Scientist: The target is a FAS1-like dehydratase domain-containing protein from Bacilli.

Target sequence: MLDWKKAWKPMVEAIGVDFSEGQYQWGADAVELSTVRRFLEPLEFDCALHYDQSVAMEFGYTDVIAPYSSLLTWLIPPYWKPGMHVFNTADRNAPAAESPLLQIETDLAPKTPCYFATDIEVDYIKPILVGERLCRVGDVLLSCIPKETKVGRGAFMVWETKVQNEKEELVAIVRIGTYHYFPLD

Starting binder: GLKLPVRYRVWFDDDGRVMVKVTLDDGSSVEAPVADDLPDFDPDDDDKTRLIFEAILAVDKLWEAAQ

Predicted complex (target, then binder):
């Protein structure tokens, strides 16, 4: 067995484990119309279901719906509070210190400096209604495959989380594939 | 309108193109590359995550417009 792959063995053995700490991970804010408009208007997305309550009600929804592509926006937890810094530097062009949606802290895997998303799969089960709060339930590791690629040595991982509303109804199931790696020298 | 459940899958093919597959509740599916006005992925680009979500929006826009 290659030495570097041995370091991933504890993570491979954790396939099927739910890495949530038994917590529902609520988004910071309810789905809100002004945010939907900011998301869609620059894209000239002209579906009235996302703008007009009376049209949405004619189609059988109880309120305006958000577009499916906005799903992850509503799952962002409170990221900042007074006294915290989002950026590690004063450079306004620097990225935020970390993404709250792509980071799972664990000692089971090597601490890789680099990663990117490889794929996403979403089952949309129920519409996303303006006014509701959404949460993530579960952070289940579905797969972990250590592999060298042209960019480095790391592992492909797939994570699953379920999205529920305040009534505990399933809204969506999200699976995100990533590659976390050490770059080649 | 769009009939739920619907599954969207977005990924990179062997040529680095962003692909999308939409699967309807009856199991039928359509698979296509994302529209030409999105940039090709560079495998060394740290913006891959953003480009995946932009591809989902483009597909979502087409589906909502067709309903």
């Amino acid at each position: 067995m290659l030495d570097w792959k041995k370091a991933w063995k504890p993570m491979v053995e954790a396939i099927g484990v739910d890495f949530s700490e038994g917590q529902y991970q609520w988004g910071a804010d309810a789905v809100e119309l002004s945010t939907v408009r900011r998301f869609l208007e620059p894209l000239e997305f002209d579906c009235a279901l996302h703008y007009d309550q009376s049209v949405a009600m004619e189609f059988g929804y109880t309120d305006v719906i958000a577009p499916y592509s906005s799903l992850l926006t509503w799952l962002i937890p409170p990221y900042w509070k007074p006294g915290m810094h989002v950026f590690n530097t004063a450079d306004r062009n620097a990225p935020a210190a970390e993404s709250p949606l792509l980071q799972i802290e664990t000692d089971l895997a090597p601490k890789t400096p680099c990663y990117f998303a490889t794929d996403i799969e979403v089952d949309y089960i129920k519409p996303i209604l303006v006014g509701e709060r959404l949460c993530r339930v579960g952070d289940v590791l579905l797969s972990c495959i250590p592999k060298e690629t042209k960019v480095g040595r790391g592992a492909f991982m797939v994570w699953e989380t379920k999205v529920q509303n305040e009534k505990e109804e399933l809204v969506a199931i999200v699976r995100i594939g990533t590659y976390h790696y050490f770059p080649l020298d | 309108g769009l009939k739920l459940p619907v599954r969207y899958r977005v990924w990179f093919d062997d040529d680095g193109r962003v692909m999308v597959k939409v699967t309807l509740d009856d199991g039928s599916s359509v698979e296509a590359p994302v529209a030409d006005d999105l940039p090709d992925f560079d495998p060394d680009d740290d913006d891959k995550t953003r480009l995946i979500f932009e591809a989902i929006l483009a597909v979502d826009k087409l589906w909502e417009a067709a309903q």

All structures and outcomes here are computed predictions, untested by experiment.

What happens on changing the binder's aspartate 60 to tryptophan? This helix residue hydrogen-bonds to the backbone of target Tyr68 and Ser69, and to the Ser69 side chain.

Colleague: Predicted binding is weaker. Tryptophan lies against target Phe45 and Tyr68 but makes none of those bonds, which suggests this spot needs a small hydrogen-bond acceptor.

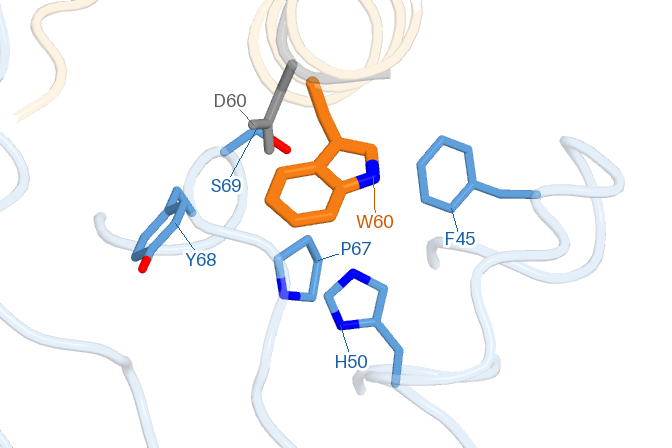
Aspartate 60 (gray) to tryptophan (orange), with target residues including Phe45, Tyr68 and Ser69 in blue. Each close-up shows one of several predicted models, with close polar atoms joined by dashes; the text goes by what most predictions agree on, which may be fewer bonds.

Scientist: And tyrosine 8 to aspartate, in the first strand? The tyrosine touches target Tyr124 and pairs its backbone with Val122.

Colleague: Predicted binding is about the same, so the baseline, our best design so far, stays. Aspartate keeps both interactions, which may explain the tolerance.

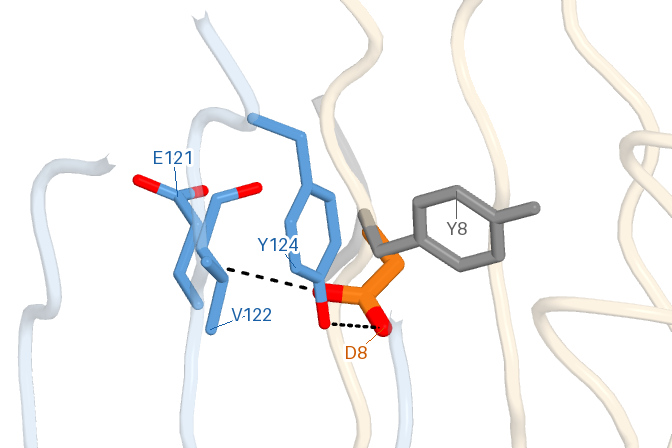
Tyrosine 8 to aspartate, beside target Glu121, Val122 and Tyr124.

Scientist: What about leucine 4 to proline with tryptophan 63 to phenylalanine? Leu4, in the opening loop, touches target Tyr68 and Tyr124 through Pro127; Trp63, in the helix, has no lasting contact.

Colleague: The pair is predicted to strengthen binding and becomes the baseline. Pro4 keeps target Ile125 through Pro127, while Phe63 finds no steady partner. Binder Lys3 now reaches target Phe59 and Tyr61, so the loop may sit better, but neither replacement can be credited alone.

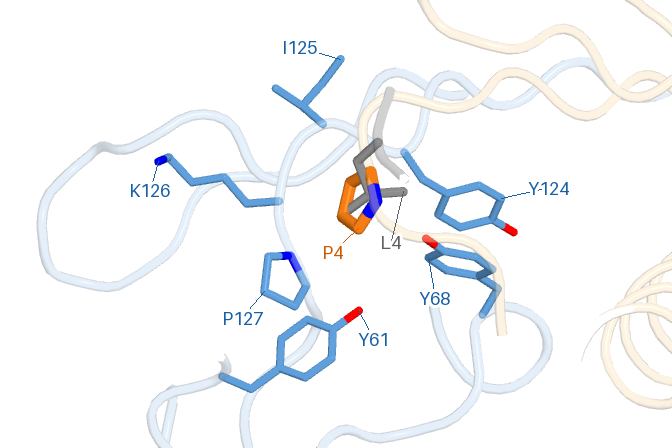
Leucine 4 to proline, near target Tyr68 and Tyr124 through Pro127.

Scientist: In the helix, Phe53 rests against target Leu72 and Ile120. How does phenylalanine 53 to valine fare?

Colleague: Predicted binding is much weaker. Valine holds neither contact, probably because it is too short to reach that hydrophobic patch.

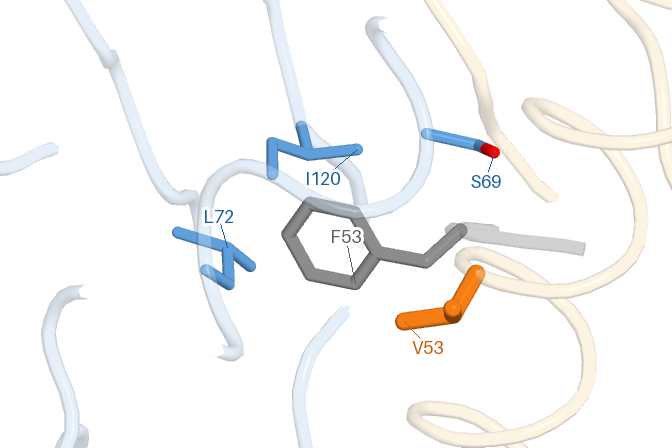
Phenylalanine 53 to valine, with target Ser69, Leu72 and Ile120.

Scientist: Take leucine 2 to arginine with phenylalanine 12 to serine. The Leu2 backbone hydrogen-bonds to target Tyr68, and Phe12, in the first strand, only grazes target Ala117 and Thr118.

Colleague: This variant is predicted to weaken binding greatly. It cannot be placed reliably on the target, so there are no contacts to show which replacement is responsible.

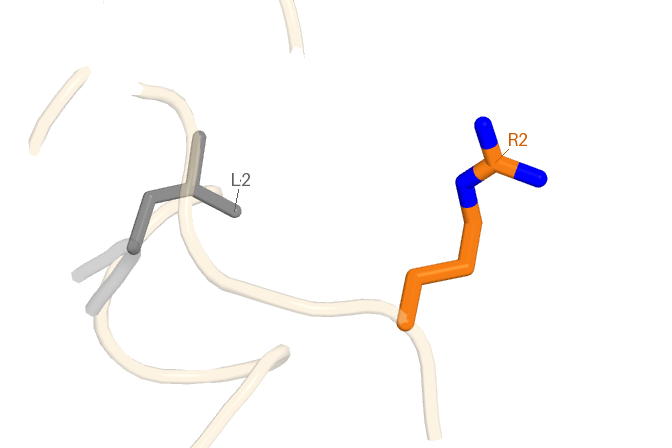
Leucine 2 to arginine, with the variant overlaid on the earlier design's pose.

Scientist: What of phenylalanine 12 to tyrosine alone, at that same light contact?

Colleague: Predicted binding is much weaker. Tyrosine still skims target Ala117 and Thr118, but the binder shifts, and its Val6 and Tyr8 lose their packing against target Tyr68. The added hydroxyl may disturb how the strand sits, though its own contacts don't explain this.

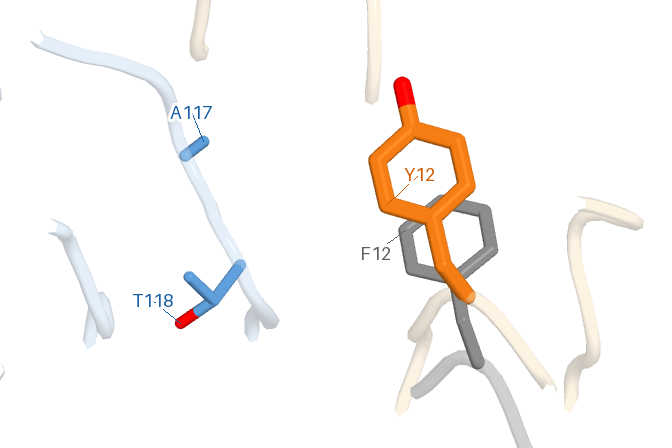
Phenylalanine 12 to tyrosine, beside target Ala117 and Thr118.

Scientist: Back at the ring touching target Leu72 and Ile120, what does phenylalanine 53 to serine do?

Colleague: It is predicted to weaken binding. Serine merely brushes target Ser69, again leaving the patch without its ring. The contacts don't explain why it costs less than valine.

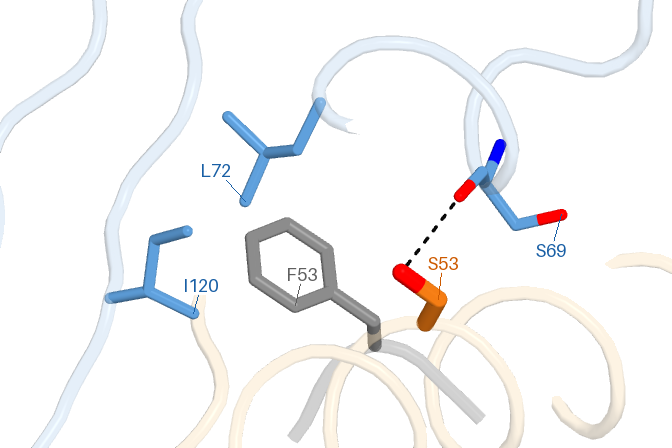
Phenylalanine 53 to serine, with target Ser69, Leu72 and Ile120.

Scientist: And glycine 1 to glutamate with phenylalanine 12 to arginine? Gly1 lightly touches target Cys47 and Leu49, as Phe12 does Ala117 and Thr118.

Colleague: Predicted binding is far weaker. Glu1 grazes target Phe59, Arg12 grazes target Thr118, and the binder shifts, losing hydrogen bonds from its opening loop. The replacements aren't separated, but the pattern suggests Phe12 helps position the binder.

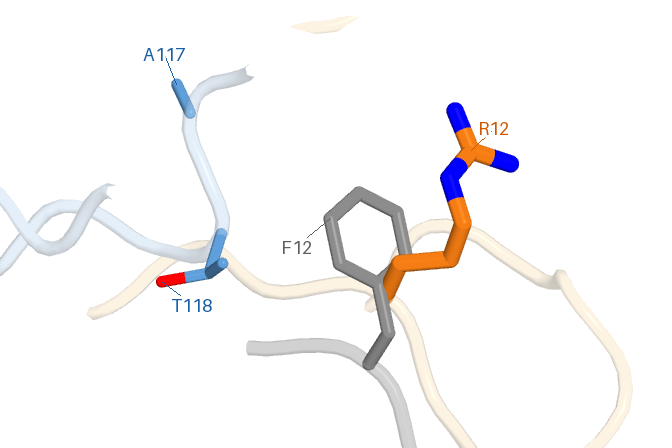
Phenylalanine 12 to arginine, near target Ala117 and Thr118.

Scientist: How about phenylalanine 53 to leucine, where the ring meets target Leu72 and Ile120?

Colleague: Binding is predicted to be weaker. Leucine scarcely reaches Leu72, and neighboring binder Ile52 loses target Asp119 and Ile120. Hydrophobicity alone seems insufficient without the ring's size and shape.

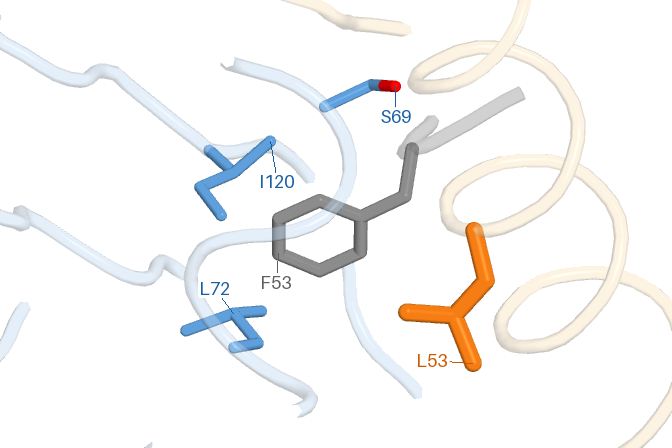
Phenylalanine 53 to leucine, with target Ser69, Leu72 and Ile120.

Scientist: What follows from leucine 2 to proline, given the leucine's backbone bond to target Tyr68?

Colleague: Predicted binding is much stronger, making this the baseline. Pro2 trades that bond for contact with target Phe59. Binder Pro5, Tyr8 and Asp45 gain target Tyr68, Val122 and Tyr115, respectively, while binder Lys3 loses its partners. Proline restricts the backbone, which may settle the loop into a better-fitting shape.

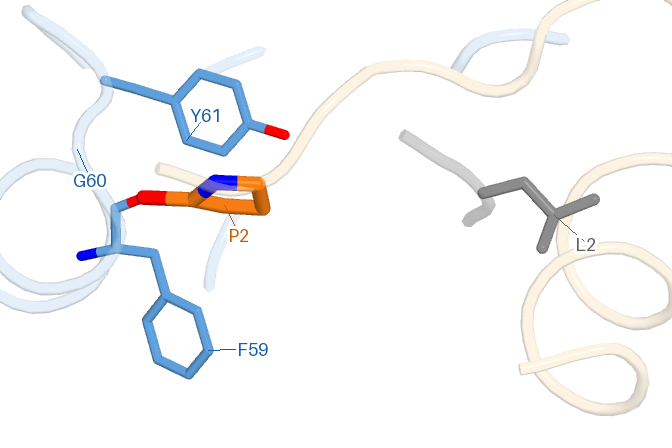
Leucine 2 to proline near target Phe59, Gly60 and Tyr61, with the old binder overlaid on the new pose.

Scientist: Early in the helix, Lys48 leans on target Phe116. What about lysine 48 to proline?

Colleague: Predicted binding is essentially unchanged, and the baseline keeps lysine. Proline still meets Phe116. Binder Asp45 loses target Tyr115, Phe116 and Tyr181, perhaps offset by binder Pro39 reaching target Leu43.

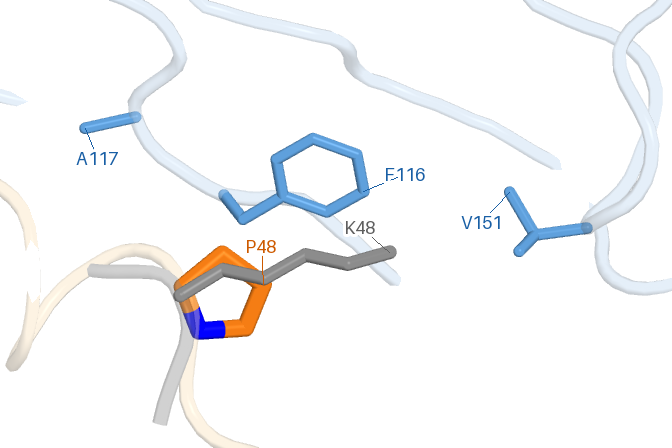
Lysine 48 to proline, beside target Phe116, Ala117 and Val151.

Scientist: And lysine 3 to tyrosine? That loop lysine now has no stable partner on the target.

Colleague: This replacement is predicted to strengthen binding and joins the baseline. Tyrosine nestles among target Leu49, His50, Ile65, Pro67, Tyr68 and Tyr124, hydrogen-bonding to the Tyr68 backbone. A ring with a polar tip probably suits this largely nonpolar pocket better than a flexible, charged chain.

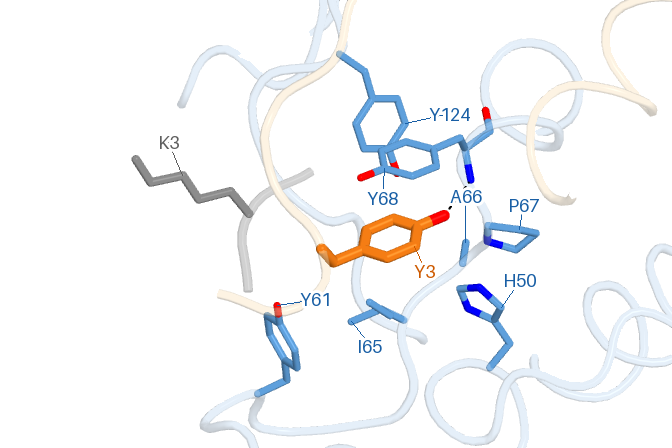
Lysine 3 to tyrosine, with target residues including His50, Ile65, Pro67, Tyr68 and Tyr124.

Scientist: Consider arginine 7 to asparagine with lysine 48 to tryptophan. Arg7, in the strand, touches target Glu121 and forms a salt bridge with Asp123, near the like-charged Arg175. Lys48 touches target Phe116.

Colleague: Together they are predicted to weaken binding sharply. Asn7 hydrogen-bonds to target Glu121, Asp123 and the Val122 backbone, and Trp48 keeps target Phe116. Losing the salt bridge, along with bonds from binder Tyr3 and Tyr8 to the target's Tyr68 backbone, may outweigh the gains. Either replacement could be responsible.

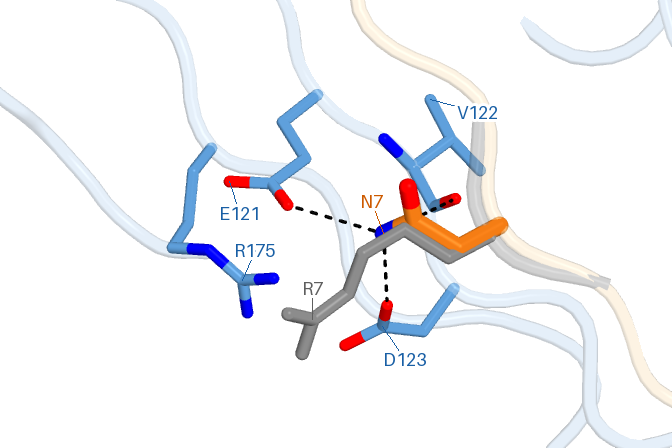
Arginine 7 to asparagine, with target Glu121, Val122, Asp123 and Arg175.

Scientist: What about valine 10 to leucine? This strand residue meets target Ile120 through both backbone and side chain.

Colleague: Predicted binding is much weaker. The backbone pairing survives, but the side-chain contact disappears and the binder shifts. Valine's compact, beta-branched shape favors strands and probably fits better here.

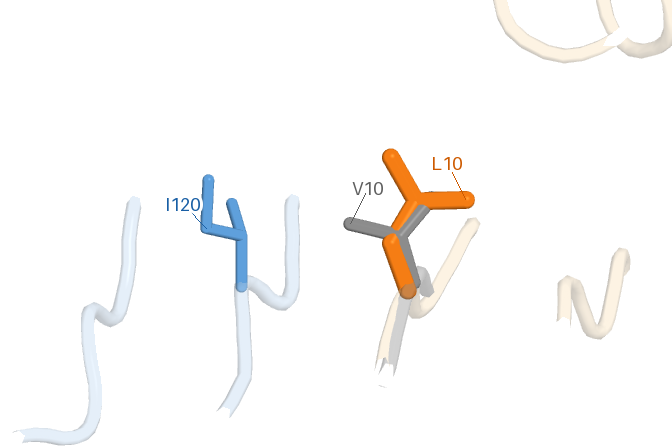
Valine 10 to leucine, beside target Ile120.

Scientist: And isoleucine 56 to leucine with phenylalanine 63 to methionine, both in the helix? Ile56 touches target Ser69 and Ile120, and Phe63 now rests against target Tyr68.

Colleague: Binding is predicted to be far weaker. Leu56 keeps both partners, but Met63 has no steady contact, and binder Asp45 loses target Tyr115, Phe116 and Tyr181. The helix may sit less snugly, through either replacement or both.

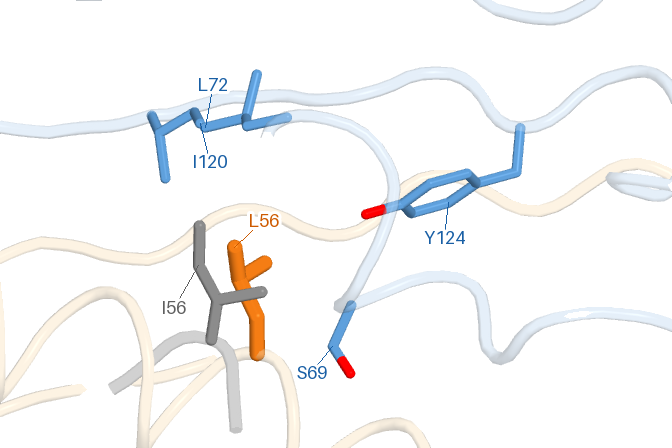
Isoleucine 56 to leucine, with target Ser69, Leu72, Ile120 and Tyr124.

Scientist: Which design is best overall?

Colleague: The one carrying leucine 2 to proline, lysine 3 to tyrosine, leucine 4 to proline and tryptophan 63 to phenylalanine. Its predicted binding is much stronger than the starting binder's, and its interface is modelled with confidence.

Final binder: GPYPPVRYRVWFDDDGRVMVKVTLDDGSSVEAPVADDLPDFDPDDDDKTRLIFEAILAVDKLFEAAQ

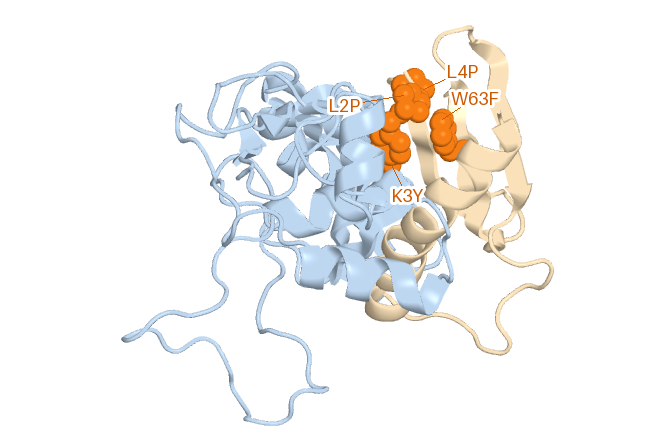
The whole final complex, with the target pale blue, the binder pale orange and the changed side chains as orange spheres.

Scientist: So what does this target want from a binder?

Colleague: The predictions favor a strand, a helix and a loop working together. Binder strand positions 6, 8 and 10 pair backbones with target Tyr124, Val122 and Ile120. Compact valine is preferred at 10, position 8 tolerates aspartate in the starting design, and arginines at 7 and 9 complement target Asp123 and Asp119.

In the helix, they favor a large aromatic ring at 53 against target Leu72 and Ile120, flanked by hydrophobic Ile52, Ile56 and Leu57, and a small acceptor, Asp60, for the backbone of target Tyr68 and Ser69. In the loop, they favor proline at 2 and a pocket-filling tyrosine at 3; Pro4 and Phe63 are supported only as a pair.

They argue against bulk at 60, smaller side chains at 53, leucine at 10, and replacing Phe12, which seems to matter despite its modest contact with the target.